The starting design is a 69-residue helical minibinder aimed at the Type IV secretion protein Rhs from Burkholderiaceae, and as modelled it has no well-defined way of sitting on that target. All the structures and binding effects described here are computed, and none has been measured.

The target sequence, which may be a single domain of the protein: MSQKKDLTHRHYHLDMPQASSAELADIFAFEGERAIGEPGRYAIRFTHPQPDLSRTDYLNKPAAFVIQPPFNPLTTLKPEAERRVQGVITSFSQRGSSRDETTYEVVLESRLALLRNTPKCRFFLDKSFPEIIEQILREHGFDRIHGSFEFNLYRTYRKRGFVMQWGEDDLTFITRLCRRSGIWFVCEEGTSATRSGEKHGATCRGPSGVSTAGCC

The starting binder: GNLTFDPDDTLEDLKYQYDGAERMYYMYKEKAKNTEDEKEKQRIYSEHLMPAYYAMLDVKEEYERRKAQ

Each variant is made from the running best, which at first is the starting design. Residues mentioned with numbers above 100 belong to the target, and all others to the binder.

The first variant changes Tyr28 to Ala in helix 1. Without a settled pose, the tyrosine has no contacts to assign. Grafting this edit onto the running best is predicted to loosen its grip on the target. The binder's placement stays uncertain, so contacts cannot explain the cost of removing the ring.

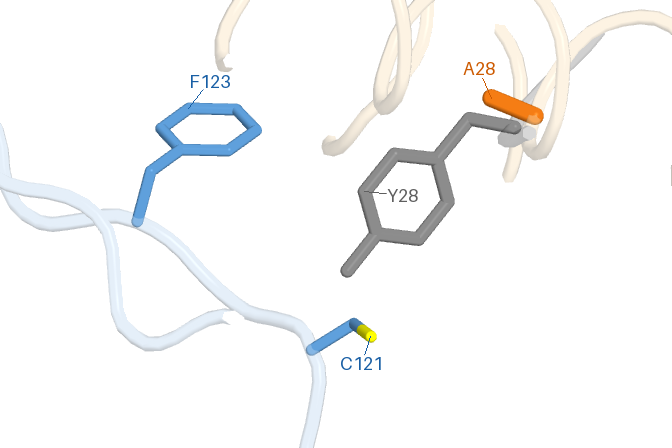
Tyr28 to Ala near target Cys121 and Phe123, with the old side chain gray, the new one orange and the target's residues blue. Throughout, dashed lines are the polar contacts of just the one model drawn; a bond that most other predictions lack is treated as absent in the text.

Next is Gly20 to Ala, also in helix 1 and also without a known partner. The computed effect on binding, judged against the running best, is a reduction. Alanine usually suits a helix better than glycine does, but no clear binding mode emerges here.

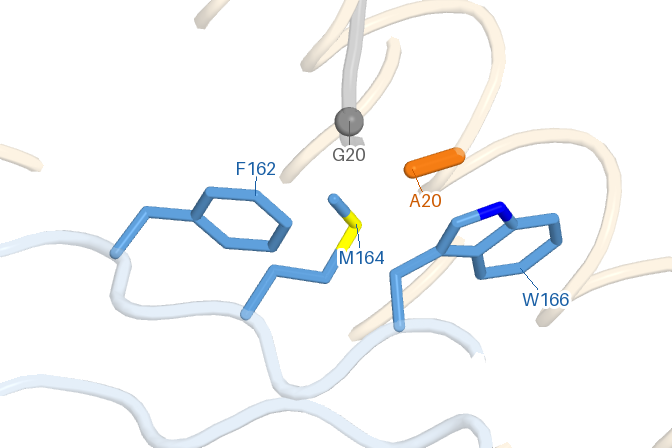
Gly20 to Ala, with target Phe162, Met164 and Trp166.

Gln17 to Trp replaces a polar helix 1 side chain, its contacts undefined, with a large aromatic one. The binder bearing it is expected to engage the target less tightly than the running best does. The added hydrophobic surface leaves the pose unresolved.

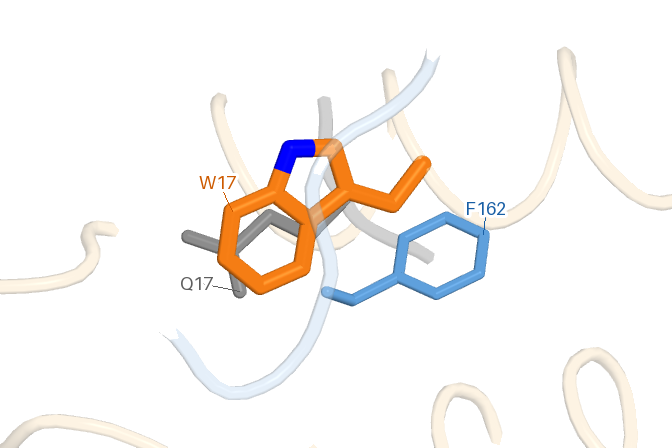
Gln17 to Trp beside target Phe162.

Gly20 to Asn returns to the glycine with a small polar amide. Adding this edit to the running best loosens its modelled grip. There is again no dependable interface from which to read a cause.

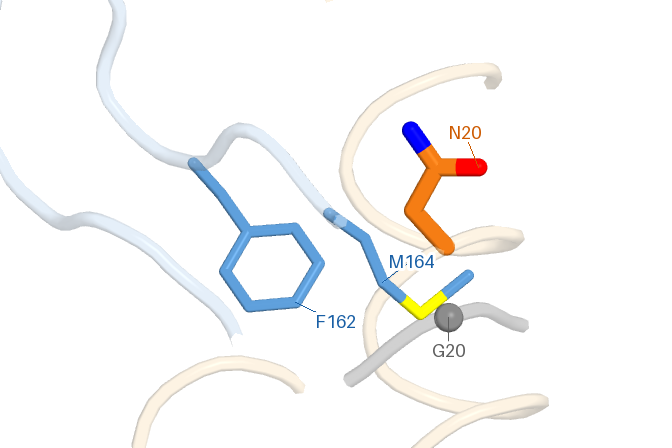
Gly20 to Asn, with target Phe162 and Met164.

In helix 2, Ala52 to Tyr swaps a methyl group with no assignable contacts for a phenolic side chain. The predicted effect is weaker binding than the running best. The extra bulk may be hard to accommodate, though the placement is too uncertain to tell.

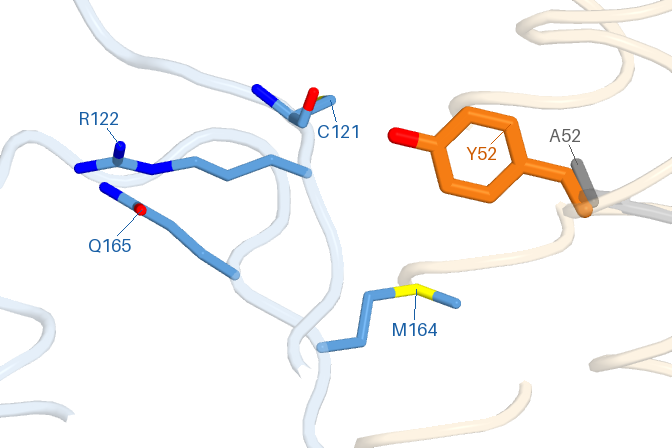
Ala52 to Tyr, with the old binder laid onto the new pose near target Cys121, Arg122, Met164 and Gln165.

Leu3 to Asn, in the N-terminal loop, comes together with Pro51 to Arg in helix 2. Neither old residue has an established partner at this stage. The binder carrying both is predicted to hold the target less tightly than the running best. Two nonpolar side chains become polar, no pose firms up, and their effects cannot be separated.

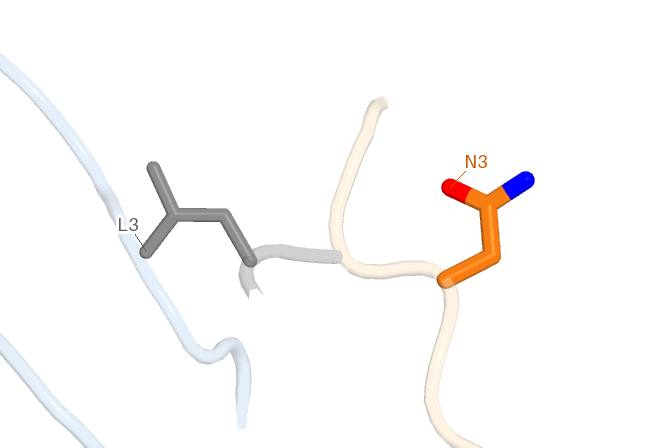
Leu3 to Asn, with the old binder laid onto the new pose and no target residue close enough to draw.

Gly20 to Met and Ala55 to Met put a long, flexible side chain on each helix, at sites whose contacts are still unknown. Grafting the pair onto the running best weakens its computed hold. The binder still lacks a definite site, and neither methionine can be singled out.

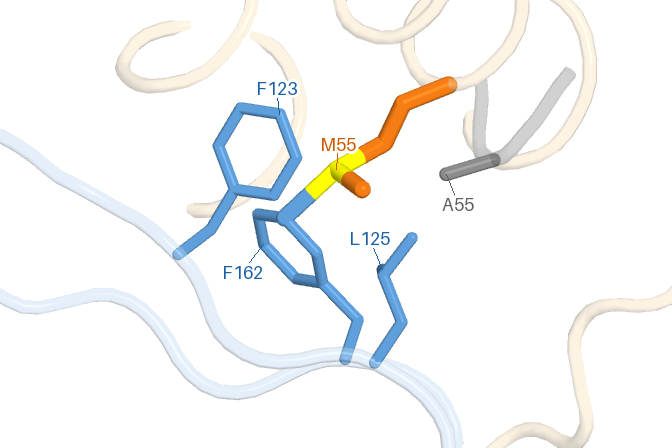
Ala55 to Met among target Phe123, Leu125 and Phe162.

Met24 to Tyr in helix 1 is paired with Ala55 to Val, again with no reliable earlier contacts to compare. The effect on predicted binding, relative to the running best, is a reduction. Valine's branching is unfavorable in helices and might contribute, but this unsettled complex offers no evidence either way.

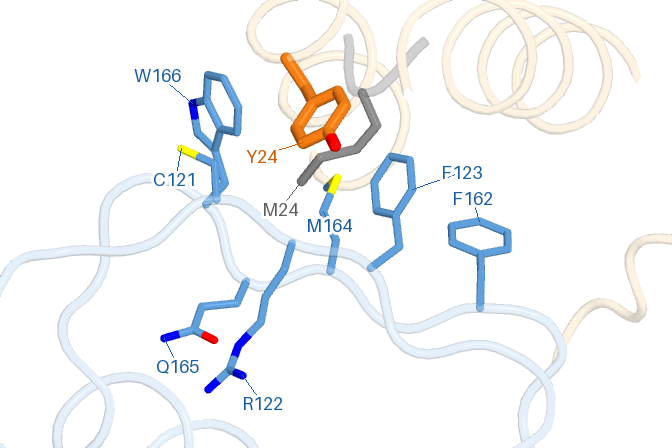
Met24 to Tyr, with target residues including Cys121, Phe123, Met164 and Trp166.

Asp6 to Ala removes a carboxylate, with no defined partner, from the N-terminal loop. The binder bearing this edit is predicted to engage the target more tightly than the running best does, and it becomes the new running best. It now adopts a definite pose, with Ala6 against target Arg158. An aspartate might seem the natural neighbor for arginine, but arginine also offers a hydrocarbon stem. Alanine may suit that surface, or help an acidic loop settle into shape.

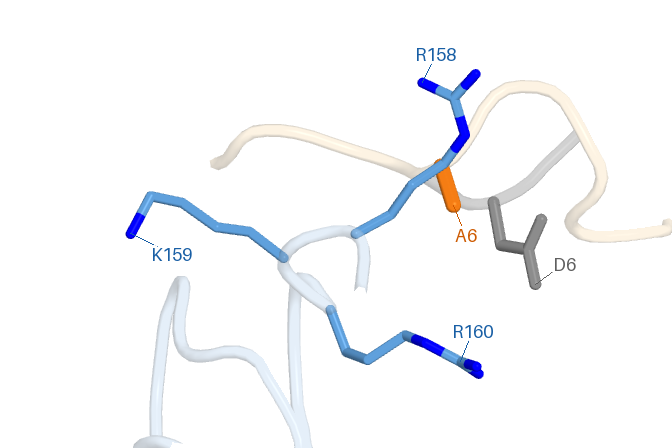
Asp6 to Ala beside target Arg158, Lys159 and Arg160.

With Ala6 carried forward, the next edit is Pro51 to Leu. The proline rests against target Phe123. Grafting leucine onto the running best is predicted to loosen its grip greatly, and the defined pose disappears. Proline often bends a helix, so its compact ring and the local backbone shape may both matter for meeting Phe123.

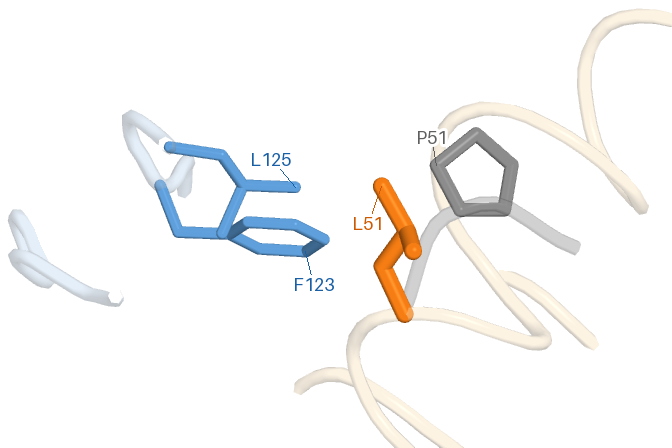
Pro51 to Leu, with target Phe123 and Leu125.

Phe5 to Thr and Gln17 to Phe arrive together. Phe5, in the loop, lies on target Gly161, while Gln17 leans on target Phe162 and hydrogen bonds to its backbone. The computed effect, judged against the running best, is a large reduction in binding. No reliable pose survives. A phenylalanine side chain cannot make that hydrogen bond, and threonine offers less packing surface, so either edit could be responsible.

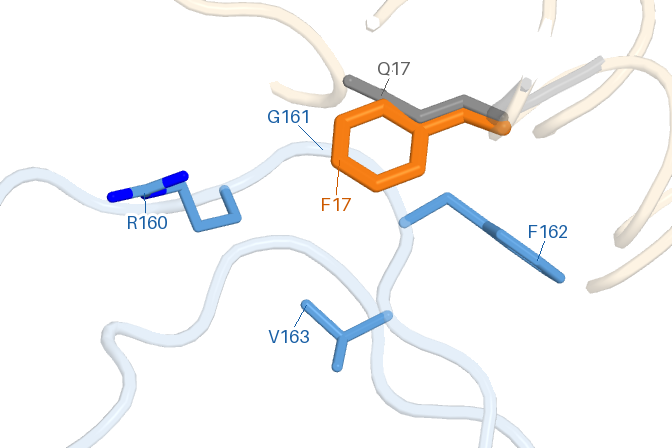
Gln17 to Phe, with the variant laid onto the earlier pose beside target Arg160, Gly161, Phe162 and Val163.

Leu3 to Tyr alters a loop residue nestled against target Leu125, Asp126 and Gly161. This binder is expected to engage the target far less tightly than the running best. Its placement becomes uncertain, which suggests that a spot suited to a branched aliphatic group cannot take a longer, rigid ring with a hydroxyl.

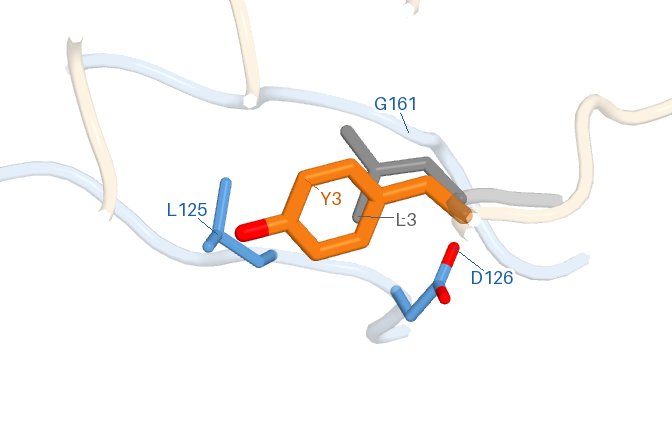
Leu3 to Tyr, with the variant laid onto the earlier pose near target Leu125, Asp126 and Gly161.

Gly20 to Ala now appears on the Ala6 background, where the glycine just grazes target Phe162 and Met164. Introducing it into the running best sharply loosens the predicted grip. The pose is lost, plausibly because helix 1 passes so close to the target strand that even a methyl group crowds it. That would also fit the earlier setbacks with Ala, Asn and the Met-containing pair.

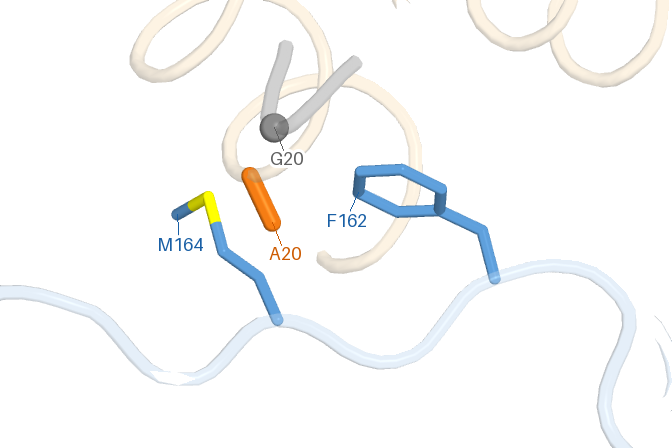
Gly20 to Ala opposite target Phe162 and Met164.

Met24 to Phe changes a residue that already reaches target Cys121, Arg122, Phe123, Met164 and Trp166. The modelled effect on binding, judged against the running best, is an improvement, and the edit is kept. Phe24 retains those partners and adds Phe162. A flat, rigid ring probably covers this aromatic and sulfur-rich patch better than flexible methionine. The earlier tyrosine here came with Val55 and without Ala6, so it is no clean test of a ring.

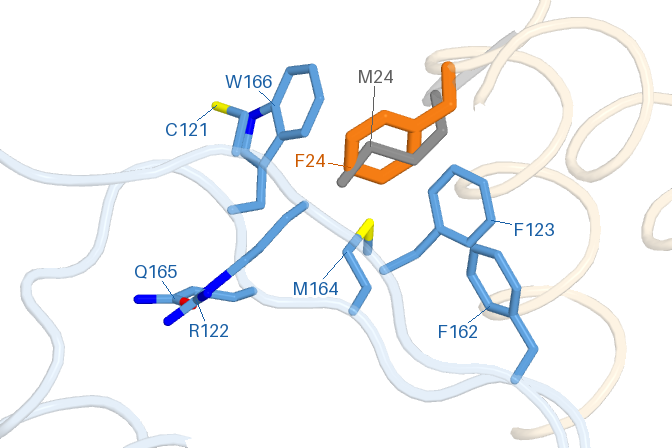
Met24 to Phe, with target residues including Cys121, Phe123, Phe162, Met164 and Trp166.

Tyr28 to Ser shortens a side chain that only brushes target Cys121 and Phe123. The binder bearing it is predicted to engage the target much less tightly than the running best does. It no longer has a clear pose, which such light contacts hardly explain. Since alanine also fared worse here, the ring may support the binder's own fold or shelter the edge of the interface.

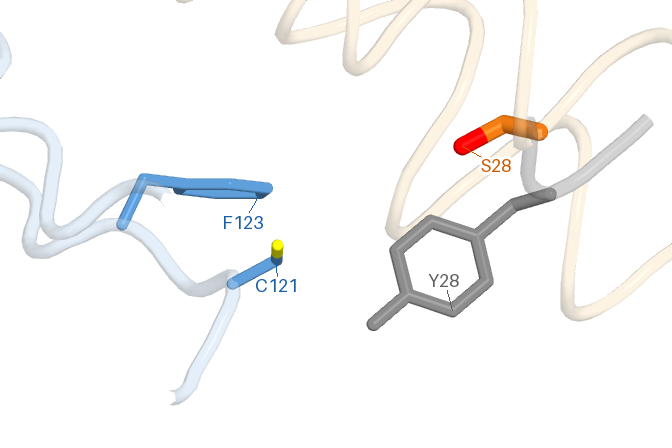
Tyr28 to Ser near target Cys121 and Phe123.

Asp9 to Glu is combined with Arg23 to Trp. Asp9, in the loop, forms a salt bridge with target Arg160, and Arg23, in helix 1, lies against target Trp166. Grafting both onto the running best improves its predicted grip, and both are carried forward. Trp23 contacts Cys121 as well as Trp166, while Glu9 only skims Arg160 and Arg180. Elsewhere, binder Tyr16 gains contact with Trp166, but Thr4 loses its backbone hydrogen bond to Asp126, Phe5 leaves Gly161 and Phe24 leaves Phe162. Broader aromatic packing around Trp166 may outweigh those losses, although neither edit is tested alone.

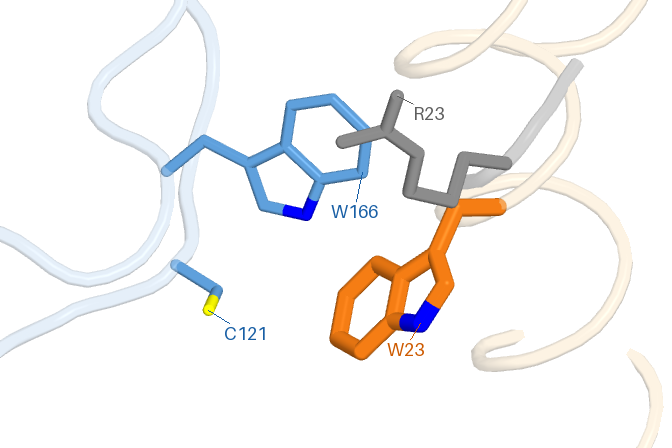
Arg23 to Trp, with target Cys121 and Trp166.

Glu9 to Ile makes that loop position hydrophobic, removing the acid that lightly touches target Arg160 and Arg180. The effect on computed binding is a large drop from the running best. Ile9 finds no lasting partner. Binder Gln17 regains its hydrogen bond to the Phe162 backbone and Phe24 meets Phe162 again, but Ala6 loses Arg160, Pro7 loses Arg158, and the salt bridge from Asp8 to Arg160 breaks. The glutamate likely helps hold the whole loop against this positively charged region.

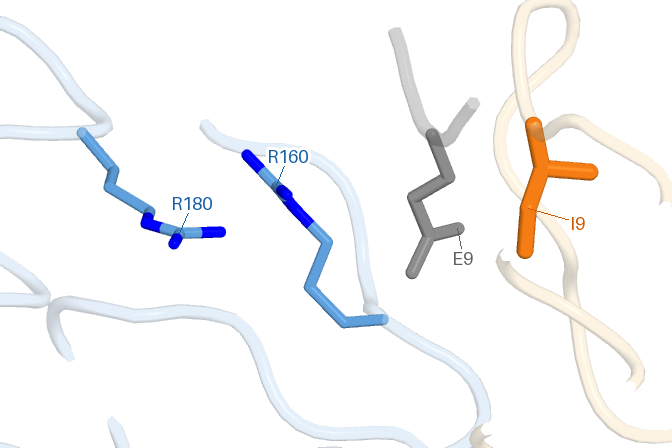
Glu9 to Ile, with target Arg160 and Arg180.

Gln17 to Met and Ala55 to Asp change residues on separate helices that both press on target Phe162. The binder bearing them is predicted to engage the target less tightly than the running best does. It takes a different pose, with Met17 against target Arg180 and Asp55 forming salt bridges to Arg179 and Arg180. A charge is probably unwelcome beside the Phe162 ring, and the new salt bridges apparently do not make up for the move, though the methionine may share the blame.

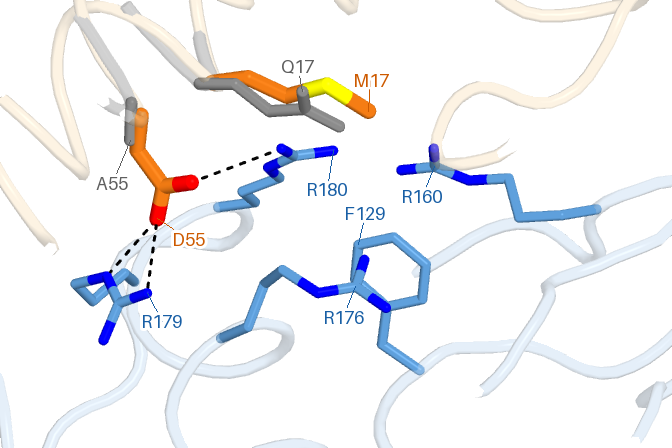
Gln17 to Met and Ala55 to Asp, with the old binder laid onto the new pose near target Phe129, Arg160, Arg176, Arg179 and Arg180.

The best design overall carries Asp6 to Ala, Asp9 to Glu, Arg23 to Trp and Met24 to Phe. It is predicted to bind far better than the start, through a well-defined interface.

Its sequence: GNLTFAPDETLEDLKYQYDGAEWFYYMYKEKAKNTEDEKEKQRIYSEHLMPAYYAMLDVKEEYERRKAQ

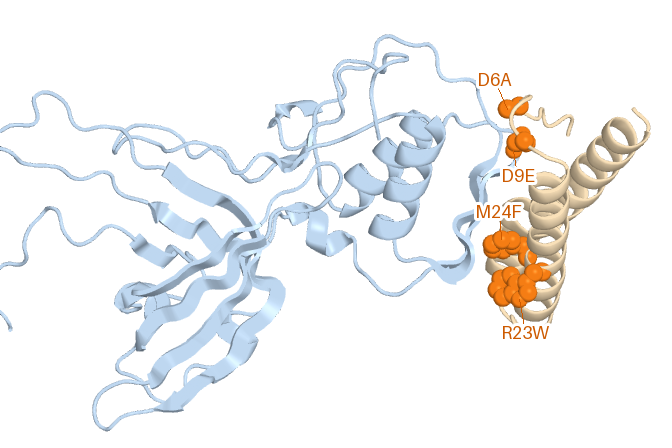
The whole final complex, with the target pale blue, the binder pale orange and the side chains that differ from the start as orange spheres.

What the predictions favor on this target is broad nonpolar cover for the strands bearing Cys121, Phe123, Phe162, Met164 and Trp166. On the binder, that means a central Phe24, with aromatic Trp23 and Tyr16 joining it at target Trp166. Compact Pro51 and Ala52 meet target Phe123, while Ala21, Ala55 and the neutral amide of Gln17 gather around target Phe162. Gly20 appears to leave room for that close approach.

The predictions also favor an N-terminal loop fitted to the neighboring surface. Binder Leu3 sits on target Leu125 and Gly161, Thr4 pairs backbone to backbone with Gly161, and small Ala6 and Pro7 lie along Arg158. Acids answer the other arginines, with binder Asp8 bridging to Arg160, Asp13 of helix 1 bridging to Arg180, and Glu9 near both.

The changes to avoid, by the same predictions, are adding a side chain at Gly20, putting tyrosine at Leu3 or Ala52, replacing Pro51, trimming Tyr28, and trading the acid at position 9 for a hydrophobe. Gly20, Tyr28 and Glu9 deserve particular care, since each makes only faint contact with the target and yet is predicted to be very costly to replace.